# Side-chain replacements in a nanobody against a DUF167 protein

The target was a DUF167 domain-containing protein from Hyphomicrobiales.

Target sequence: MTLQPWKIVGRQIELRVRLTPSGGRDAIDGVETDAEGLPYLKARVTAVPEDGKANKALIALLSKTLKIPKSSISFVSGETSRKKILRLDGEPEDLLGKLEKVIG

Starting nanobody, numbered sequentially along its chain: EVQLVESGGGVVQPGGSLRLSCAASGFTFSDYAMSWVRQAPGKGPEWVSAILYRRGRKYYADSVKGRFTISRDNSKNTLYLQMNSLRPEDTALYYCAKDVSFWYISLSEISSQGTLVTVSS

All structures and binding effects described here were computed, and would need experiments to confirm them.

## Round 1: Y32H/Y53W/V100I

The predicted effect of Y32H/Y53W/V100I was weaker binding, so the starting design remained the template. Binder V100 had packed against target I8 and shared a backbone hydrogen bond with it, whereas I100 made no lasting contact. W53 lay against target I8 and P92 but gave up the tyrosine's hydrogen bond to E91, and H32 only grazed target G10. Any of these losses could have contributed.

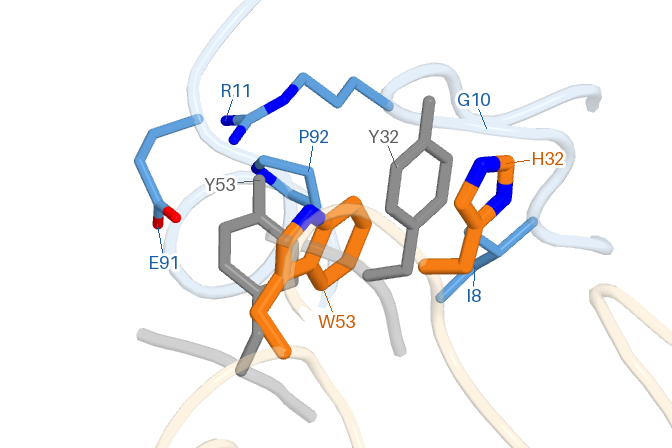
Y53W and Y32H near target I8, G10, E91 and P92, with old side chains gray, new ones orange and target residues blue. These views use one predicted model apiece and draw its polar contacts as dashes; the text follows the consensus of the predictions, so the two can differ.

## Round 2: R54Y/E109Q

With R54Y/E109Q, predicted binding went down. Binder R54 had formed a salt bridge with target D94; the uncharged tyrosine instead met E93 through packing and a backbone hydrogen bond. Q109 lost the glutamate's faint contact with target K7, and binder R55 lost its salt bridge to target E93. Poorer charge pairing was one possible cause.

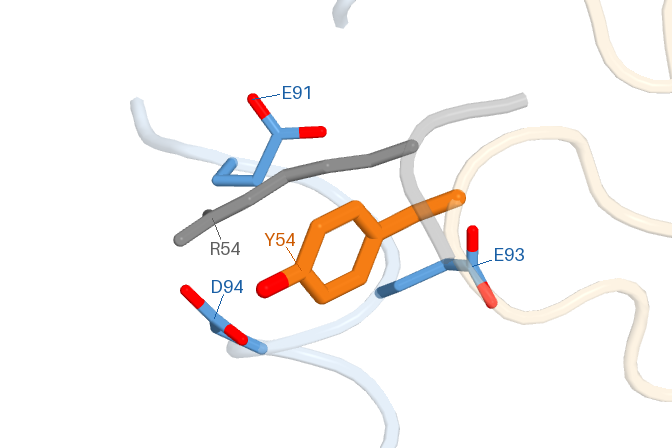
R54Y beside target E91, E93 and D94.

## Round 3: D99R/S101Y

Carrying D99R/S101Y, the binder formed a far weaker modelled interaction than the template did. Binder D99 had rested on target V9 and hydrogen-bonded to the G10 backbone, while S101 lay against target K7. The variant could not be placed reliably. Both new side chains were much larger and one reversed a charge, which may have disrupted a close fit.

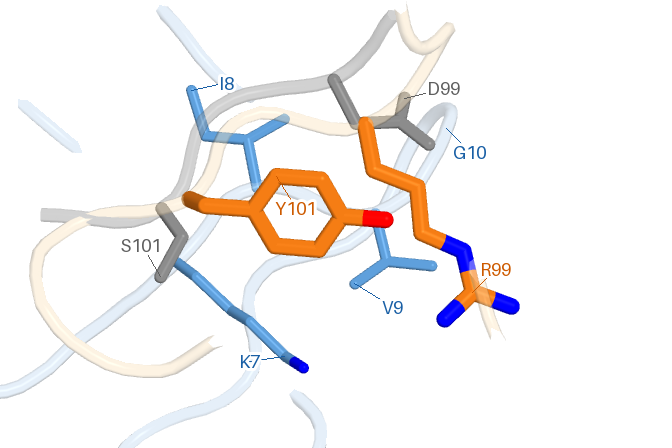
D99R and S101Y along target K7, I8, V9 and G10.

## Round 4: R54Q/Y59H

R54Q/Y59H was predicted to make a much looser binder. Glutamine removed the charge that had paired binder R54 with target D94. Histidine shortened the aromatic side chain with which Y59 had touched target M1 and L96 and hydrogen-bonded to E100. No dependable complex emerged, leaving the new contacts unknown.

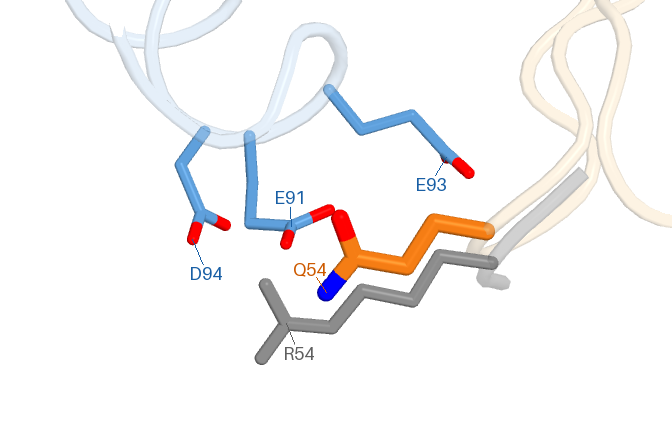
R54Q near target E91, E93 and D94.

## Round 5: Y53L/R55K/D99I

The Y53L/R55K/D99I variant performed far worse than the template in the predictions. Its binding geometry was uncertain, but neither hydrophobic side chain could have reproduced the hydrogen bonds from binder Y53 to target E91 and from binder D99 to target G10. K55 retained a positive charge, though perhaps not the shape that had let arginine bridge target E93 and D94.

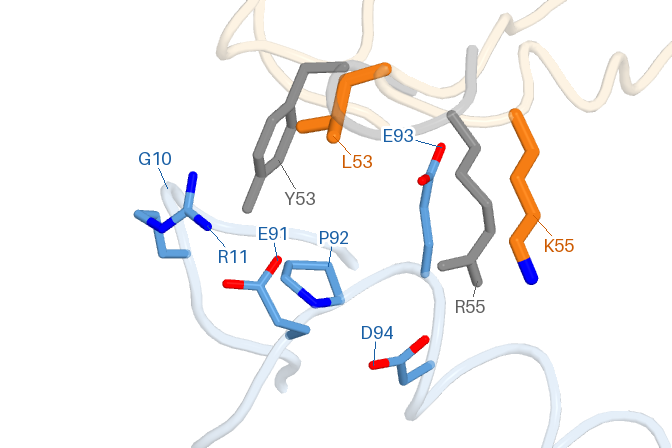
Y53L and R55K with target R11, E91, P92, E93 and D94.

## Round 6: A33T/W103Y

In a word, the prediction for A33T/W103Y was worse, and by a wide margin. Binder W103 had spread across target P5, W6, K7, R16 and P39, while A33 touched target I8. Tyrosine may have covered too little surface, or the branched threonine may have crowded I8. The variant gave no trustworthy structure to decide between them.

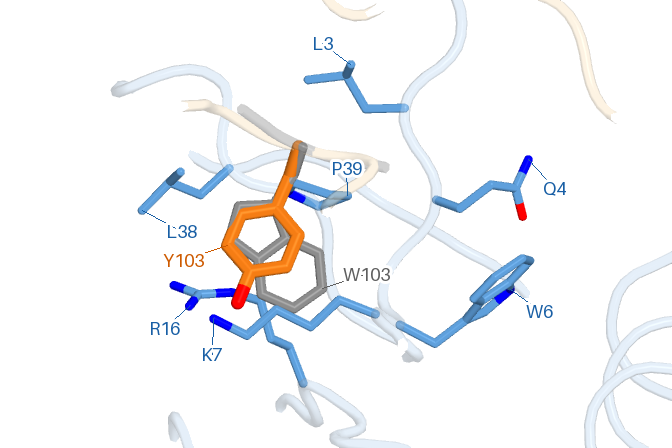
W103Y among target W6, K7, R16 and P39.

## Round 7: Y53W/Y59F

The expected effect of Y53W/Y59F was stronger binding, and this variant became the template. W53 kept the packing on target P92, while F59 lay against target M1 and W6 in place of M1 and L96. The tyrosines' hydrogen bonds to target E91 and E100 disappeared, suggesting that nonpolar ring surface could serve here without hydroxyl groups. Y53W had also been part of the setback in round 1, so its own contribution remained unclear.

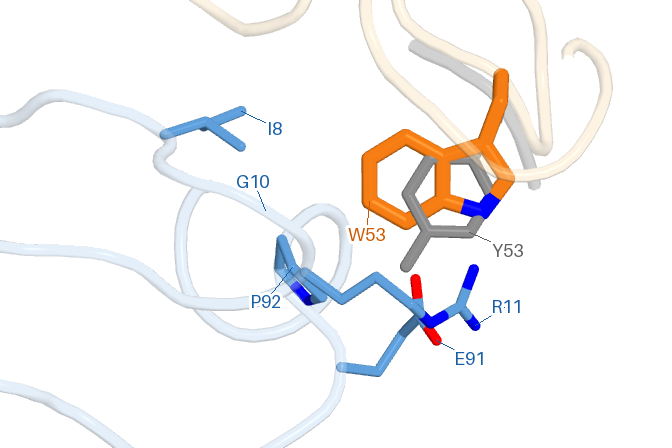
Y53W near target I8, R11, E91 and P92.

## Round 8: Y32F/F102Y

Computed binding fell with Y32F/F102Y. Binder Y32 had touched target G10 and R11 in the new template, but F32 kept only G10. Y102 met target M1, Q4 and W6 just as phenylalanine had, gaining no hydrogen bond to the target from its hydroxyl. Binder D99 and V100 also stopped packing against target I8, hinting at a poorer fit along that strand.

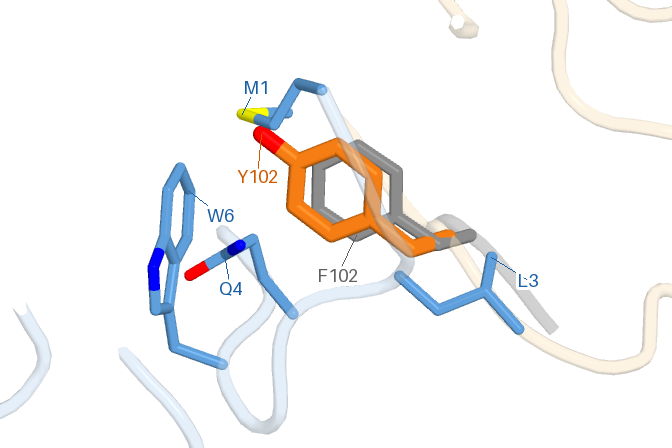
F102Y beside target M1, L3, Q4 and W6.

## Round 9: D31Y/R54Y/F102S

With D31Y/R54Y/F102S, the modelled interaction was stronger than the template's, and all three replacements were carried forward. Y31 kept a backbone hydrogen bond to target R11 and added packing on G10 and R11, as suits a flat ring beside arginine. S102 still touched target M1 but exchanged ring contacts with Q4 and W6 for a hydrogen bond to the Q4 backbone.

Elsewhere, binder W53 reached target I8 and binder I105 reached target L38. Y54 had no persistent partner, so the arginine's salt bridges to target E91 and D94 were lost. The combined gains apparently outweighed that loss.

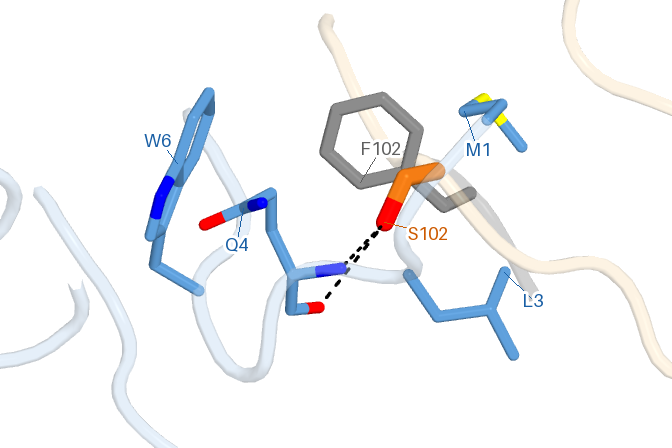
F102S beside target M1, L3, Q4 and W6.

## Round 10: L52R/W53Q/S102V

L52R/W53Q/S102V was expected to loosen binding greatly. Binder L52 had rested on target E93, and W53 had covered target I8, R11 and P92. Although arginine might seem suited to E93, the variant found no convincing placement. Glutamine removed the broad ring and valine lacked the hydroxyl that had bonded to target Q4, so several causes were plausible.

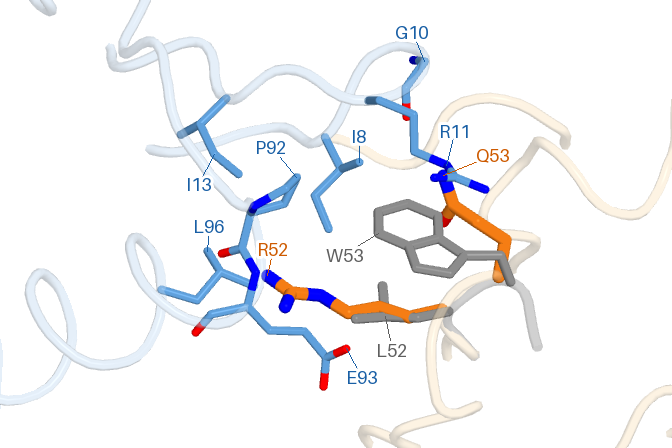
W53Q and L52R, laid onto the template's pose, near target I8, R11, P92 and E93.

## Round 11: R57K/D99S

The R57K/D99S variant was predicted to perform far below the template. Binder R57 had formed a salt bridge with target E100, which lysine could in principle preserve. Serine, shorter than aspartate and uncharged, may have failed to maintain the contacts with target I8, V9 and the G10 backbone. The complex was too uncertain to check either idea.

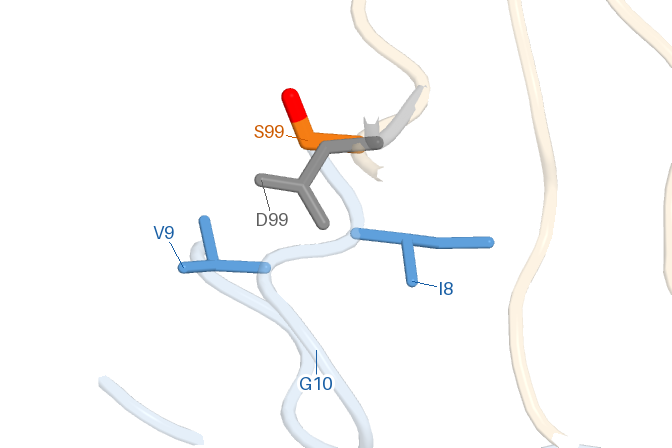
D99S next to target I8, V9 and G10.

## Round 12: S101H/Y104G

The computed verdict on S101H/Y104G was better, making this the next template. The new residues' own contacts did not explain it: H101 lost the serine's packing on target K7, and G104 merely brushed target L3 where tyrosine had held no regular contact.

Between them, binder S102 traded its earlier hydrogen bond for backbone pairing with target Q4 and a bond to the W6 backbone, while W103 left target L38 and P39. Glycine's flexibility may have helped the loop settle differently, but neither replacement was tested alone.

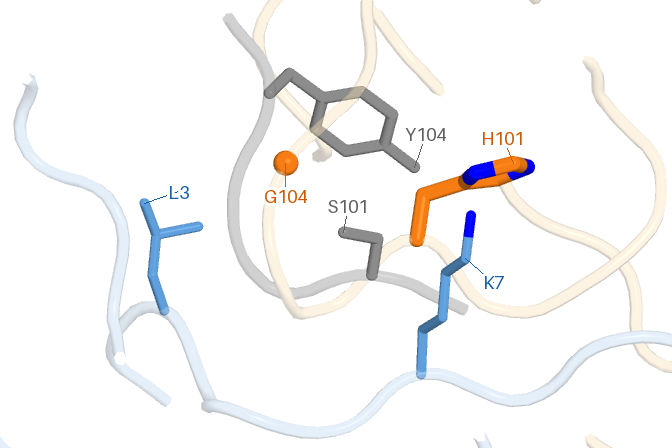
S101H and Y104G with target L3 and K7.

## Round 13: Y31D/W103I

The predicted effect of Y31D/W103I was much weaker binding. Binder W103 had contacted target W6, K7, E14, L15, R16 and I85, a surface that isoleucine was probably too small to span. Returning to D31 also removed the ring that had lain against target R11. No reliable arrangement was found for the variant.

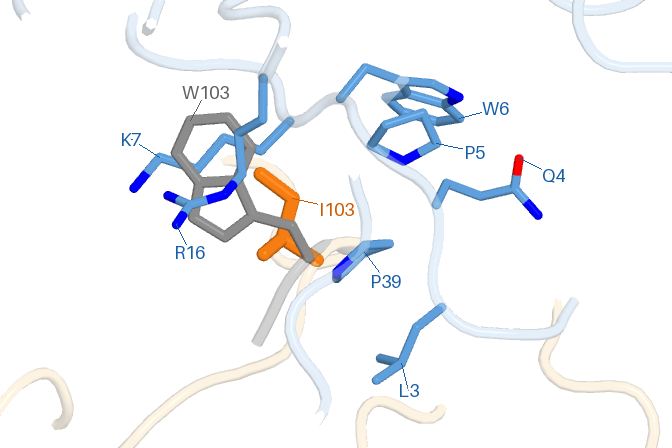
W103I among target P5, W6, K7, R16 and P39.

## Round 14: Y31N/S102N

Modelled binding dropped sharply with Y31N/S102N. N31 preserved the backbone hydrogen bond to target R11 but lost the packing. N102 maintained the bonds to the target's Q4 and W6 backbones, packing on M1 and W6 instead of Q4 and W6. Binder E109 also lost a salt bridge to target K7. These modest changes only partly accounted for so large a decline.

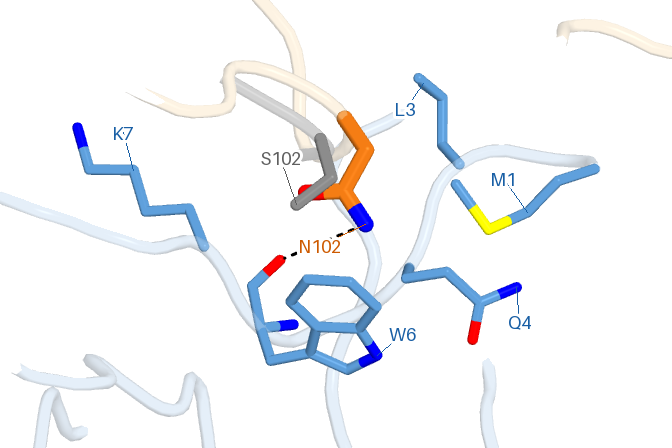
S102N near target M1, Q4, W6 and K7.

## Round 15: Y31W/L52R/D99E

Carrying Y31W/L52R/D99E, the binder had a far weaker computed interaction than the template. Its position on the target was unresolved. Glutamate kept the charge of binder D99, but its extra length may have spoiled the hydrogen bond to target G10. The bulkier W31 and R52 could equally have fitted poorly against target R11 and E93, respectively.

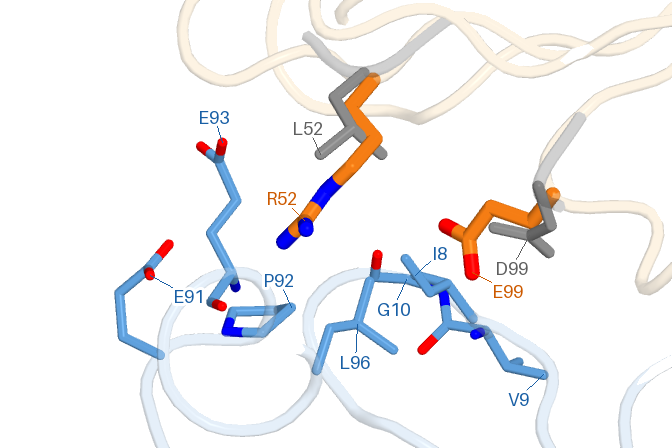
D99E and L52R, laid onto the template's pose, near target I8, V9, G10 and E93.

## Round 16: Y31W/D99V/S102H

Y31W/D99V/S102H made a much looser binder in the prediction. Valine could not supply the aspartate's side-chain hydrogen bond to target G10. Histidine may have crowded the site where binder S102 met target Q4 and W6, and W31 enlarged the ring beside target R11. Without a credible bound structure, these explanations remained tentative.

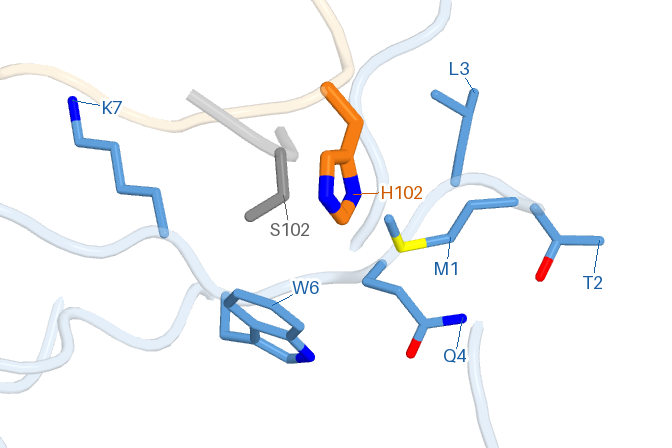
S102H near target M1, Q4, W6 and K7.

## The resulting design: D31Y/Y53W/R54Y/Y59F/S101H/F102S/Y104G

The best design was the template from round 12, which also carried the replacements from rounds 7 and 9. It was predicted to bind far better than the starting nanobody, and its interface was modelled with confidence.

Final sequence: EVQLVESGGGVVQPGGSLRLSCAASGFTFSYYAMSWVRQAPGKGPEWVSAILWYRGRKFYADSVKGRFTISRDNSKNTLYLQMNSLRPEDTALYYCAKDVHSWGISLSEISSQGTLVTVSS

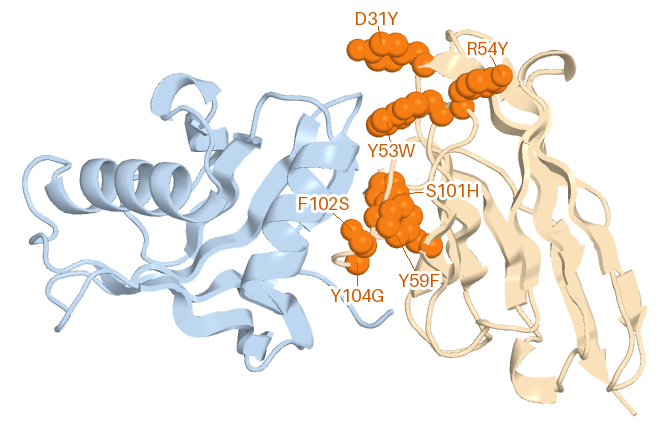
The whole final complex, with the target pale blue, the binder pale orange and side chains that differ from the start as orange spheres.

## What the predictions favored

The predictions favored a binder loop running closely along target Q4 to G10, held by backbone hydrogen bonds from V100 and S102. The preferred side chains were aspartate at binder position 99, a small serine at 102 and a broad tryptophan at 103, with histidine at 101 and glycine at 104 accepted together.

Around that loop, aromatic side chains were favored at binder position 31 against target R11, at 53 against target I8, R11 and P92, and at 59 against target M1, W6 and L96. Binder W47, Y60 and D62, never varied, also held target M1. Binder R57 and E109 paired with target E100 and K7, whereas the salt bridges from binder position 54 could be given up.

The predictions argued most strongly against replacing binder D99, even with glutamate, or shrinking W103: every such variant fared far worse. So did those with arginine at 52, a nonaromatic residue at 53, or valine, asparagine or histidine at 102. Because replacements always came in groups, these preferences reflected combinations, and no single residue's effect was isolated.